How does a small helical protein hold on to a surface where oily side chains lie among charged ones? Burying nonpolar surface is generally favorable, but each polar group stripped of its water needs a new partner. The target posing this problem is phosphopantothenoylcysteine decarboxylase/phosphopantothenate--cysteine ligase from Mobiluncus, possibly just one domain of it.

Target sequence: MTVNHNAALHTVVLGVGASVSAYKAVEVLRLLTKLGIDVWVCPTPDSLRFVGAATWESLSGHPVHVDTFDNAAAISHVEIANRAEAFIVVAASADLIARFRLGLGDVFLTLAALTVDCPCFIAPAMHPTMWDNSATQDNVSILRERGWHFIGPVSGRLADGTTGIGRLSEPEIIVSTVQSALDWQPQGA

The starting design, a 67-residue minibinder: MTKIEELKEAFSGDPEEISLFEEFLKKNPEEYEALKSYESDEDDPELDELFDRFLEEFFMFAYEKRQ

Computed backbone of the complex, before any changes:
């Protein structure tokens, strides 16, 4: 089923961070699209090493903007931010969380974060040592105080055999958390 | 859907990446055989560790090929 952007129930920005789990954002995108939501995908430059821009453009039906130096990209972030009813970041690294906390606007995604006036949701993914780091926890605490919603991370076993909190929440949980927080109705009876 | 099928979908919009992934599968038949039936909704810590390592190896492989 193709998304009819003119008839979409809601519009969201889907940010994608630079983590091995970035591919899970594809399922988040599919779930949102099945709900009739118009999704604009904003991957960070580093995340393109994991899932390329062509995949996001094909699945979302929208161009993907990464660099803030493109005049079209700069104009587009204001329009996207004004339309967004949710700002959802999947696979957020510790670096990306820090950038949001500091209010950097050095790439399209962080610039959009400074521009939106809708609820913001972050689903982090990182090694447990990085999640446990006091700098990361300080940044998380500050963003929560600003009203940002954190979804996970959850406990899991990693490739190096360690266990701890740092694994990306499942896509279904990410989407249902956003729906519940925004009181978005399931499809009608 | 298996985790391998999920990756193929994630890469399908990028012909170079899907081609590299299929090459990587052929070069790593033991890992592929171990993972090919692992479903996205299963929770097996040993297979999760293997899958995570396999995926990290793929991205390293793809990075080296693009240099």
């Amino acid at each position: 089923m193709t998304v009819n952007h003119n008839a979409a129930l809601h519009t969201v920005v889907l940010g994608v961070g630079a983590s091995v789990s970035a591919y899970k954002a594809v399922e988040v995108l599919r779930l949102l699209t099945k709900l009739g939501i118009d999704v604009w995908v904003c991957p960070t430059p580093d995340s393109l090493r994991f899932v390329g821009a062509a995949t996001w453009e094909s699945l979302s039906g929208h161009p993907v903007h990464v660099d803030t130096f493109d005049n079209a990209a700069a104009i587009s972030h204001v329009e996207i931010a004004n339309r967004a009813e949710a700002f959802i970041v999947v696979a957020a690294s510790a670096d990306l969380i820090a950038r949001f906390r500091l209010g950097l606007g050095d790439v399209f995604l962080t610039l959009a974060a400074l521009t939106v006036d809708c609820p913001c949701f972050i689903a982090p993914a990182m090694h447990p040592t990085m999640w446990d780091n006091s700098a990361t926890q300080d940044n998380v605490s500050i963003l929560r105080e600003r009203g940002w919603h954190f979804i996970g991370p959850v406990s899991g076993r990693l490739a190096d055999g360690t266990t701890g909190i740092g694994r990306l929440s499942e896509p279904e949980i990410i989407v249902s958390t956003v729906q519940s927080a925004l009181d978005w109705q399931p499809q009608g009876a | 859907m298996t985790k391998i099928e999920e990756l193929k979908e994630a890469f399908s919009g990028d012909p170079e990446e899907i081609s590299l992934f299929e090459e990587f599968l052929k070069k790593n038949p033991e890992e592929y055989e171990a993972l090919k039936s692992y479903e996205s909704d299963e929770d097996d810590p040993e297979l999760d560790e293997l899958f995570d390592r396999f995926l990290e190896e793929f991205f390293m492989f793809a990075y080296e090929k693009r240099q």

All structures and outcomes here come from computed models of the binding interface, not from measurements. Each round makes one replacement in the best design so far.

In the starting design, the binder's Phe59, in helix 4, rests against the target's Val20 and Phe50. What does Phe59Ile do? Predicted affinity is about the same, and the starting design stays. The binder takes a different pose, with isoleucine against the target's Tyr23 and Val26. New nonpolar contacts may be making up for the old ones.

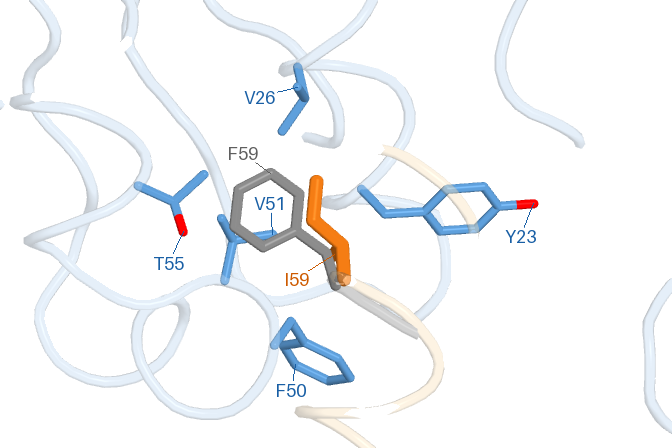
Phe59Ile near the target's Tyr23, Val26 and Phe50, with the old binder laid onto the new pose, the old side chain gray, the new one orange and target residues blue. Throughout, dashed lines are the polar contacts of just the one model drawn; a bond that most other predictions lack is treated as absent in the text.

The binder's Phe11, in helix 1, only grazes the target's Phe50 and Thr55. How does Phe11Met fare? It is predicted to bind worse and is dropped. The model no longer places the binder with confidence. So light a contact hardly explains this, though the ring may help support the binder's own fold.

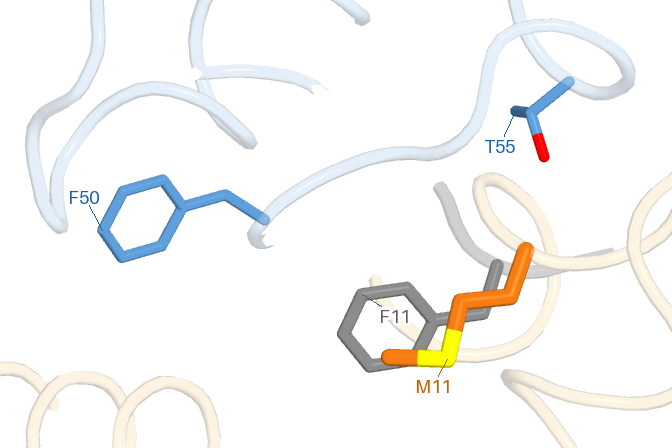
Phe11Met beside the target's Phe50 and Thr55.

Asp14, in a binder loop, brushes the target's Gly52, Ala54 and Thr55. What follows from Asp14Glu, which keeps the charge and adds a carbon? The variant scores below the starting design and is set aside. It has no reliable pose, and the faint original contacts do not reveal why extra length matters in this design.

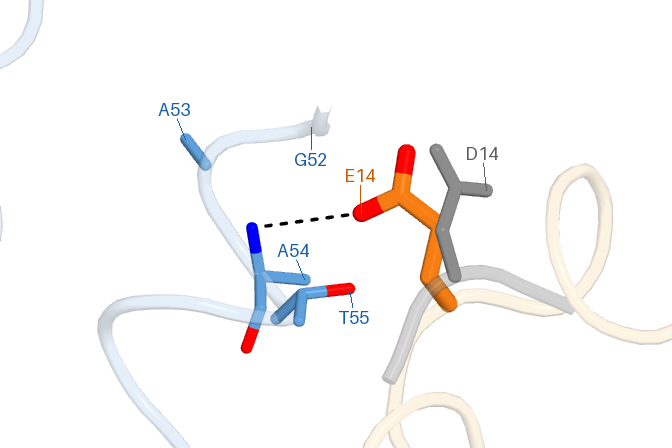
Asp14Glu with the target's Gly52, Ala53, Ala54 and Thr55.

In helix 4, the binder's Asp52 forms a salt bridge with the target's Arg167. What is the effect of Asp52Ala? It is predicted to diminish binding, so aspartate stays. The pose becomes uncertain. A methyl group cannot pair with arginine, which suggests that the salt bridge helps locate this helix.

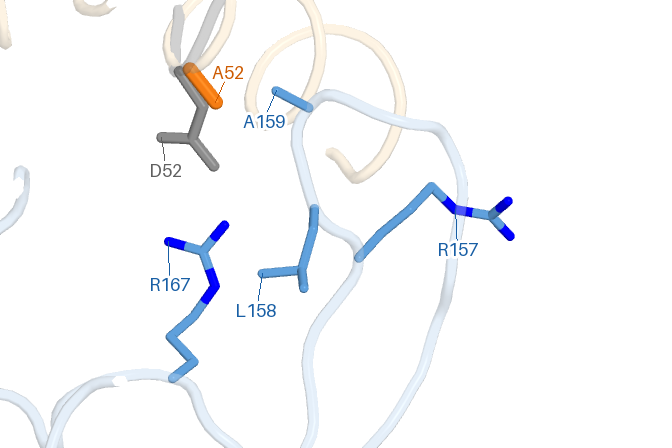
Asp52Ala near the target's Arg157, Ala159 and Arg167, with the variant laid onto the earlier design's pose.

Glu17, in the binder's helix 2, sits at the edge of contact with the target's Arg49, Phe50, Val51 and Gly52. What happens with Glu17Leu? The variant is expected to be a weaker binder and is discarded. No dependable pose emerges. This stretch of target may need a polar partner for its backbone, which leucine cannot be.

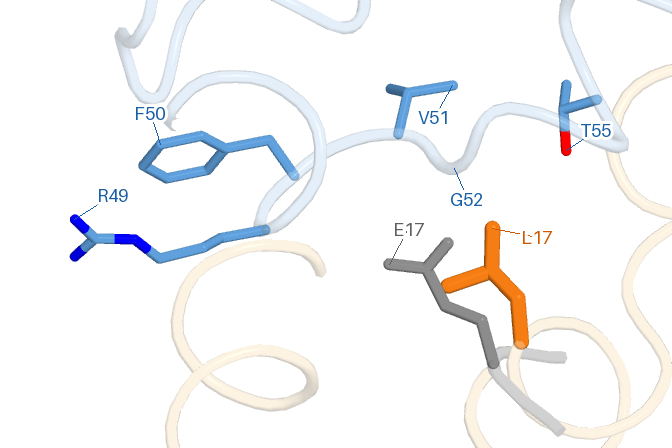
Glu17Leu beside the target's Arg49, Phe50, Val51 and Gly52.

The binder's Leu55, in helix 4, lies against the ring of the target's Tyr23. How does Leu55Met compare? Predicted affinity is far higher, and this becomes the best design so far.

Methionine still meets Tyr23, while the binder's Leu7 and Phe51 leave it. The binder's Glu6 and Glu49 gain salt bridges to the target's Arg30 and Arg167 respectively, and its Ala10 reaches the target's Leu59. A flexible, unbranched side chain may fit the ring in a way that lets the whole binder settle more favorably.

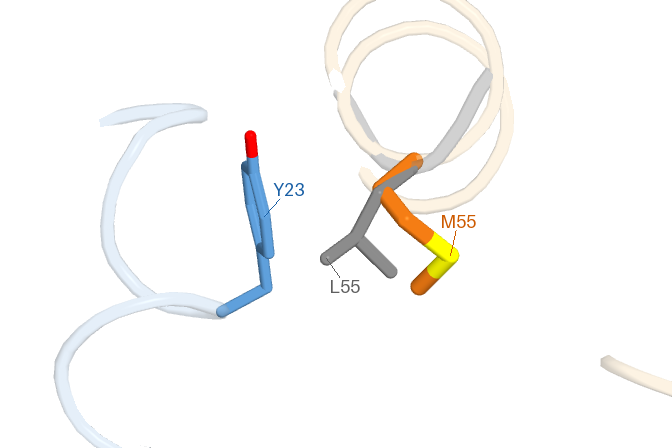
Leu55Met at the target's Tyr23, with the old binder laid onto the new pose.

Glu9, in the binder's helix 1, makes a salt bridge with the target's Arg30. Where does Glu9Val leave the design? Predicted affinity is essentially unchanged, and glutamate is retained. Valine finds no lasting contact with the target. The lost bridge may be worth little because the binder's Glu6 also pairs with Arg30 in the best design so far.

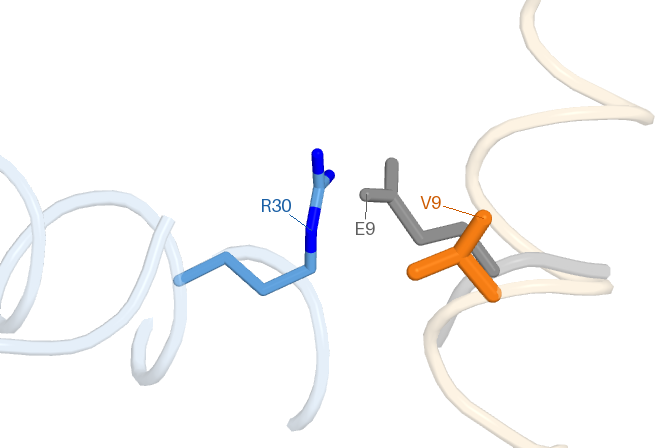
Glu9Val near the target's Arg30.

The binder's Tyr63, in helix 4, packs against the target's Arg49 and Phe50 and hydrogen-bonds to Arg49, including backbone to backbone. What comes of Tyr63Gln? It is predicted to bind worse and is not kept.

Glutamine hardly reaches Arg49, and the pose shifts. The binder's Asp14 loses its hydrogen bonds and packing with the target's Thr55, and its Asp48 comes close to the target's like-charged Glu170. The broad ring probably supplies a seat that glutamine cannot.

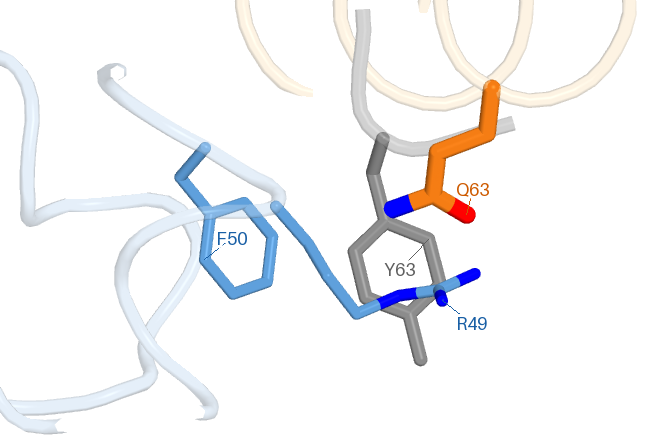
Tyr63Gln with the target's Arg49 and Phe50.

The binder's last residue, Gln67, leans on the target's Arg49. What does Gln67Tyr do to the complex? It scores far below the best design so far, and glutamine remains. Tyrosine makes no steady target contact. The binder also loses the salt bridge from Glu6 to the target's Arg30 and the hydrogen bonds from Asp14 to the target's Thr55. Those losses may account for the drop, but how a terminal replacement causes them is unclear.

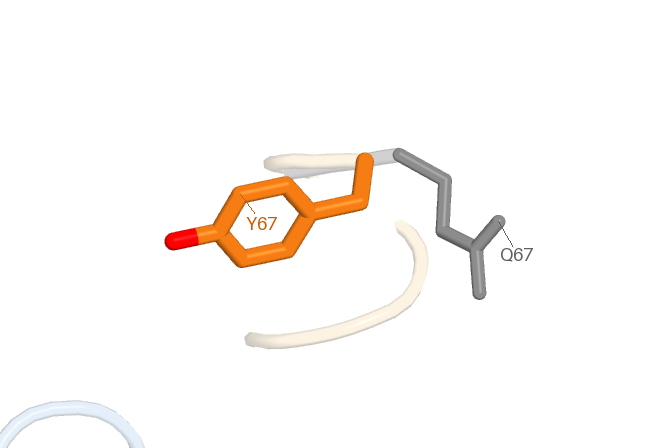
Gln67Tyr, with the old binder laid onto the new pose and no target residue close enough to be drawn.

The binder's Asp14 now nestles against the target's Ala54 and Thr55, hydrogen-bonding to both the side chain and the backbone of Thr55. How does the uncharged Asp14Asn perform? It scores about level and is not adopted. Asparagine keeps the packing and the side-chain bond but lacks the backbone bond, while the binder's Glu17 gains a bond to Thr55. Hydrogen bonding seems to matter more here than charge.

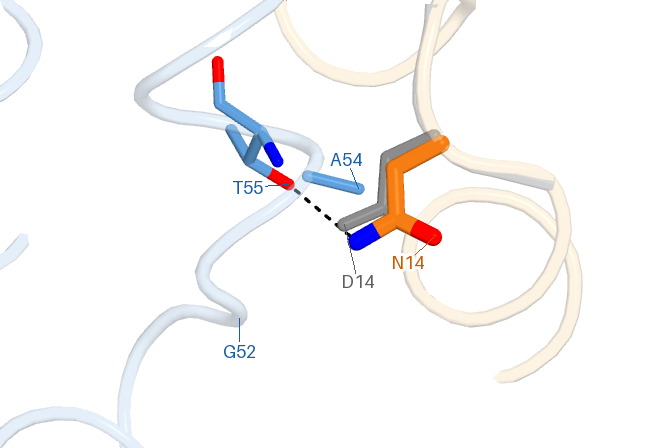
Asp14Asn beside the target's Gly52, Ala54 and Thr55.

Leu7, in the binder's helix 1, has no consistent contact with the target at this stage. What does Leu7Trp change? It is predicted to boost binding and is carried forward.

Tryptophan spreads across the target's Tyr23, Val26 and Glu27, so its large ring probably covers surface that leucine cannot reach. The binder's Glu6 trades its salt bridge with the target's Arg30 for a backbone hydrogen bond and moves away from the target's like-charged Glu27. At Tyr23, the binder's Glu56 gains packing and its Asp52 loses a hydrogen bond.

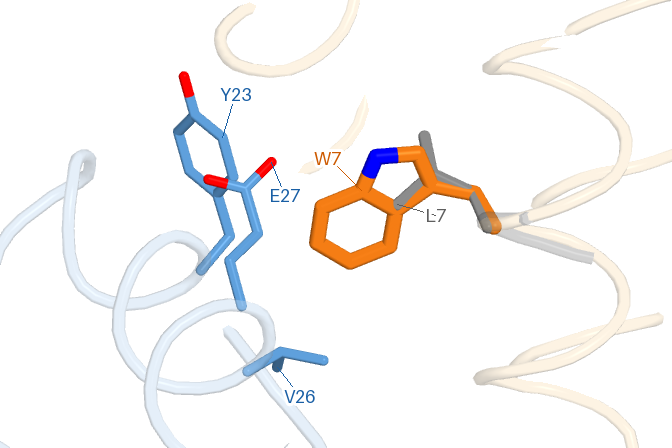
Leu7Trp with the target's Tyr23, Val26 and Glu27.

The binder's Arg53, in helix 4, touches the target's Arg157, bringing positive charges together. What is the result of Arg53Lys? The variant is predicted to bind about as well, and arginine stays. Lysine still lies against Arg157, without the close approach of charges. Since it too is positive, any relief may be small.

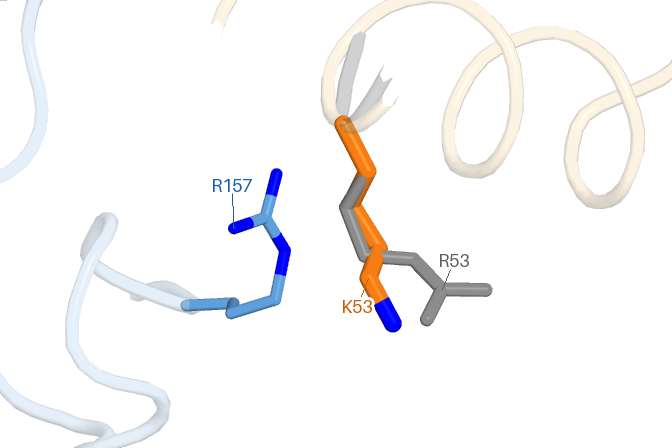
Arg53Lys next to the target's Arg157.

The binder's Glu17 now hydrogen-bonds to the backbone of the target's Gly52. How does Glu17Gln turn out? Predicted affinity is higher, making this the best design so far. Glutamine bonds to the backbone of both Phe50 and Gly52 on the target, although the binder's Ala10 loses touch with the target's Arg30. An amide can donate as well as accept hydrogen bonds, which likely suits this backbone better than a carboxylate or the earlier leucine.

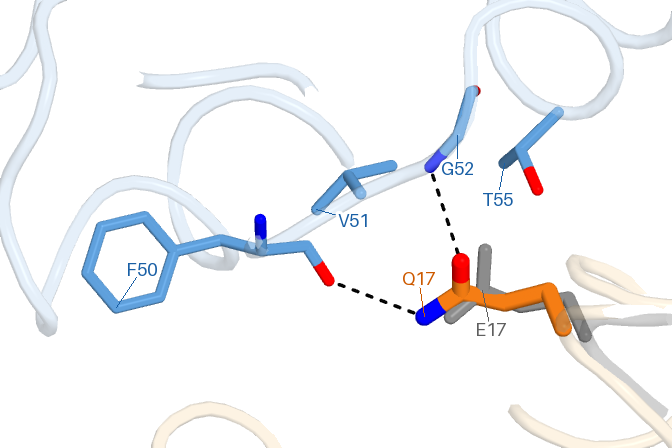
Glu17Gln beside the target's Phe50, Val51 and Gly52.

In the current pose, the binder's Phe59 sits against the target's Tyr23, Phe50 and Val51. What happens with Phe59Met? The variant is expected to be a stronger binder and is kept.

Methionine holds those contacts and adds the target's Val20. The binder's Ala10, Phe11 and Gln17 gain packing on the target's Arg30, Thr55 and Val51 respectively, while its Glu56 leaves Tyr23. A pliable chain may follow this uneven patch better than a rigid ring or a short branched chain, though isoleucine was tried only in the starting design.

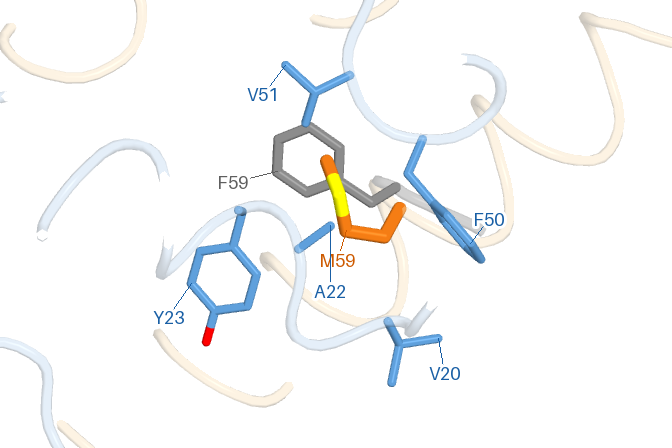
Phe59Met among the target's Val20, Tyr23, Phe50 and Val51.

The binder's Asp14 still packs against the target's Ala54 and Thr55 and hydrogen-bonds to the latter. What about Asp14Tyr? Predicted affinity is lower, so aspartate remains. Tyrosine touches the target's Ala54 and Ser58 but makes no bond to Thr55, with which the binder's Phe11 also loses contact. The ring probably carries its polar tip too far out to serve the threonine.

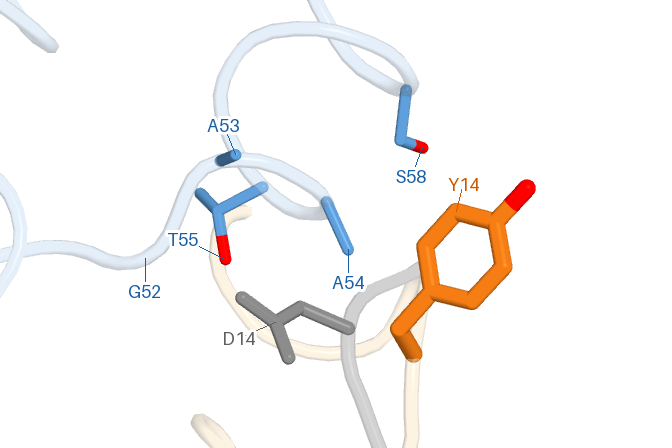
Asp14Tyr near the target's Ala54, Thr55 and Ser58.

Arg66, at the end of the binder's helix 4, lies along the target's Arg49 and hydrogen-bonds to the backbone of Arg49 and Phe50. How does Arg66Lys fare? It makes no real difference to predicted binding and is left behind. Lysine keeps the packing and bonds to the backbone of the target's Leu48 instead. Either long hydrogen-bond donor seems able to find a carbonyl here.

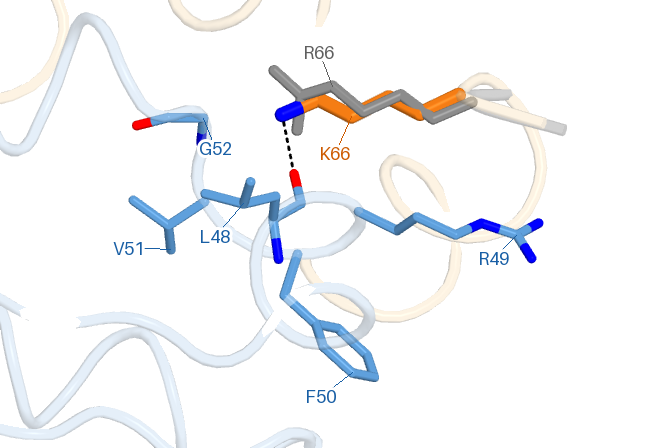
Arg66Lys with the target's Leu48, Arg49 and Phe50.

With the binder's Asp14 seated on the target's Ala54 and bonded to its Thr55, what does Asp14Glu do in the present design? It scores on a par with the best design so far and is not taken up.

Glutamate preserves the Thr55 bonds and adds packing and a backbone bond at the target's Gly52. The binder's Phe11 and Gln17 lose their packing on the target's Thr55 and Val51, perhaps offsetting that gain. The same replacement scored below the starting design, so its effect appears to depend on the surrounding interface.

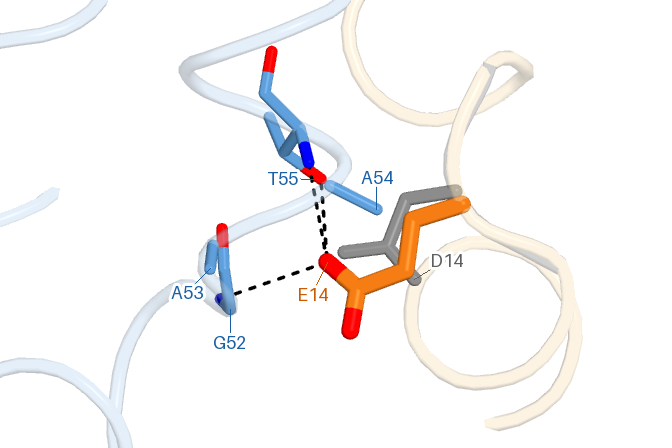
Asp14Glu in this later design, beside the target's Gly52, Ala54 and Thr55.

The binder's Met60, in helix 4, touches the target's Val20. What follows from Met60Trp? Predicted affinity stays about where it was, and methionine is retained. Tryptophan reaches the target's Phe50 as well as Val20, but the binder's Glu49 loses its salt bridge to the target's Arg157. The two changes may cancel.

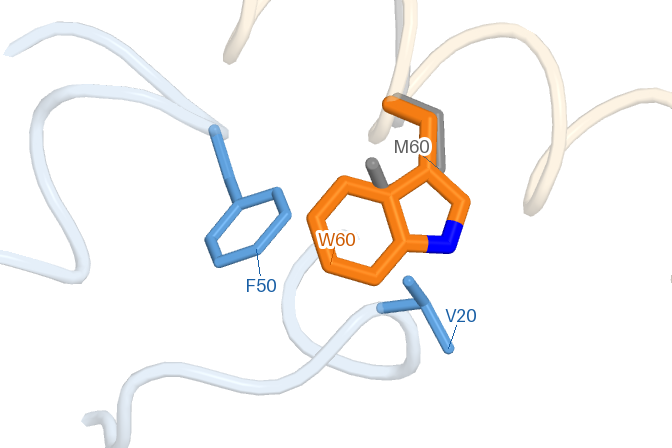
Met60Trp with the target's Val20 and Phe50.

The best design overall carries Leu55Met, Leu7Trp, Glu17Gln and Phe59Met. It is predicted to bind far better than the starting design, and its interface is modelled with confidence.

Final sequence: MTKIEEWKEAFSGDPEQISLFEEFLKKNPEEYEALKSYESDEDDPELDELFDRFMEEFMMFAYEKRQ

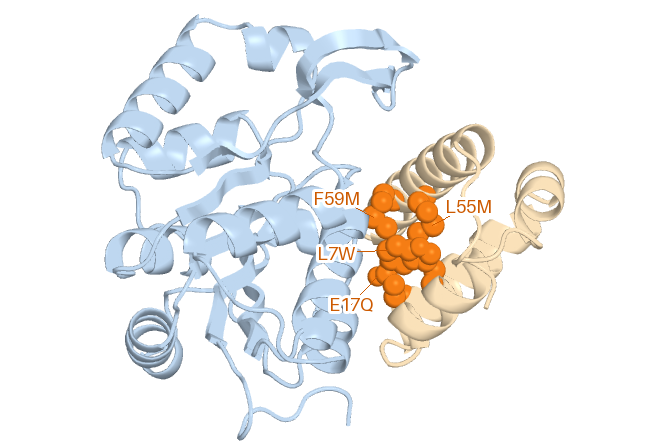
The whole final complex, with the target pale blue, the binder pale orange and the side chains that differ from the start as orange spheres.

The predictions favor close nonpolar cover around the target's Tyr23. That means flexible methionines at binder positions 55 and 59, the latter also reaching the target's Val20, Phe50 and Val51, and a broad tryptophan at position 7. They also favor keeping the binder's Phe11, and its Tyr63 against the target's Arg49 and Phe50.

Around these contacts, the models prefer well-matched polar groups. Binder position 17 does best with an amide facing the target's Phe50 and Gly52 backbone. Position 14 suits a compact hydrogen-bonding residue for the target's Thr55, with glutamate tolerated only in the later design. Position 52 calls for an acid, which in the final model pairs with the target's Lys24 and Arg167. Binder positions 9, 53, 60 and 66 look more forgiving, at least for the replacements tried.

The predictions argue against removing the binder's ring at 11 or 63, its acid at 52 or its polar group at 17, and against tyrosine at 14 or 67. They favor an added contact mainly when the rest of the interface can accommodate it.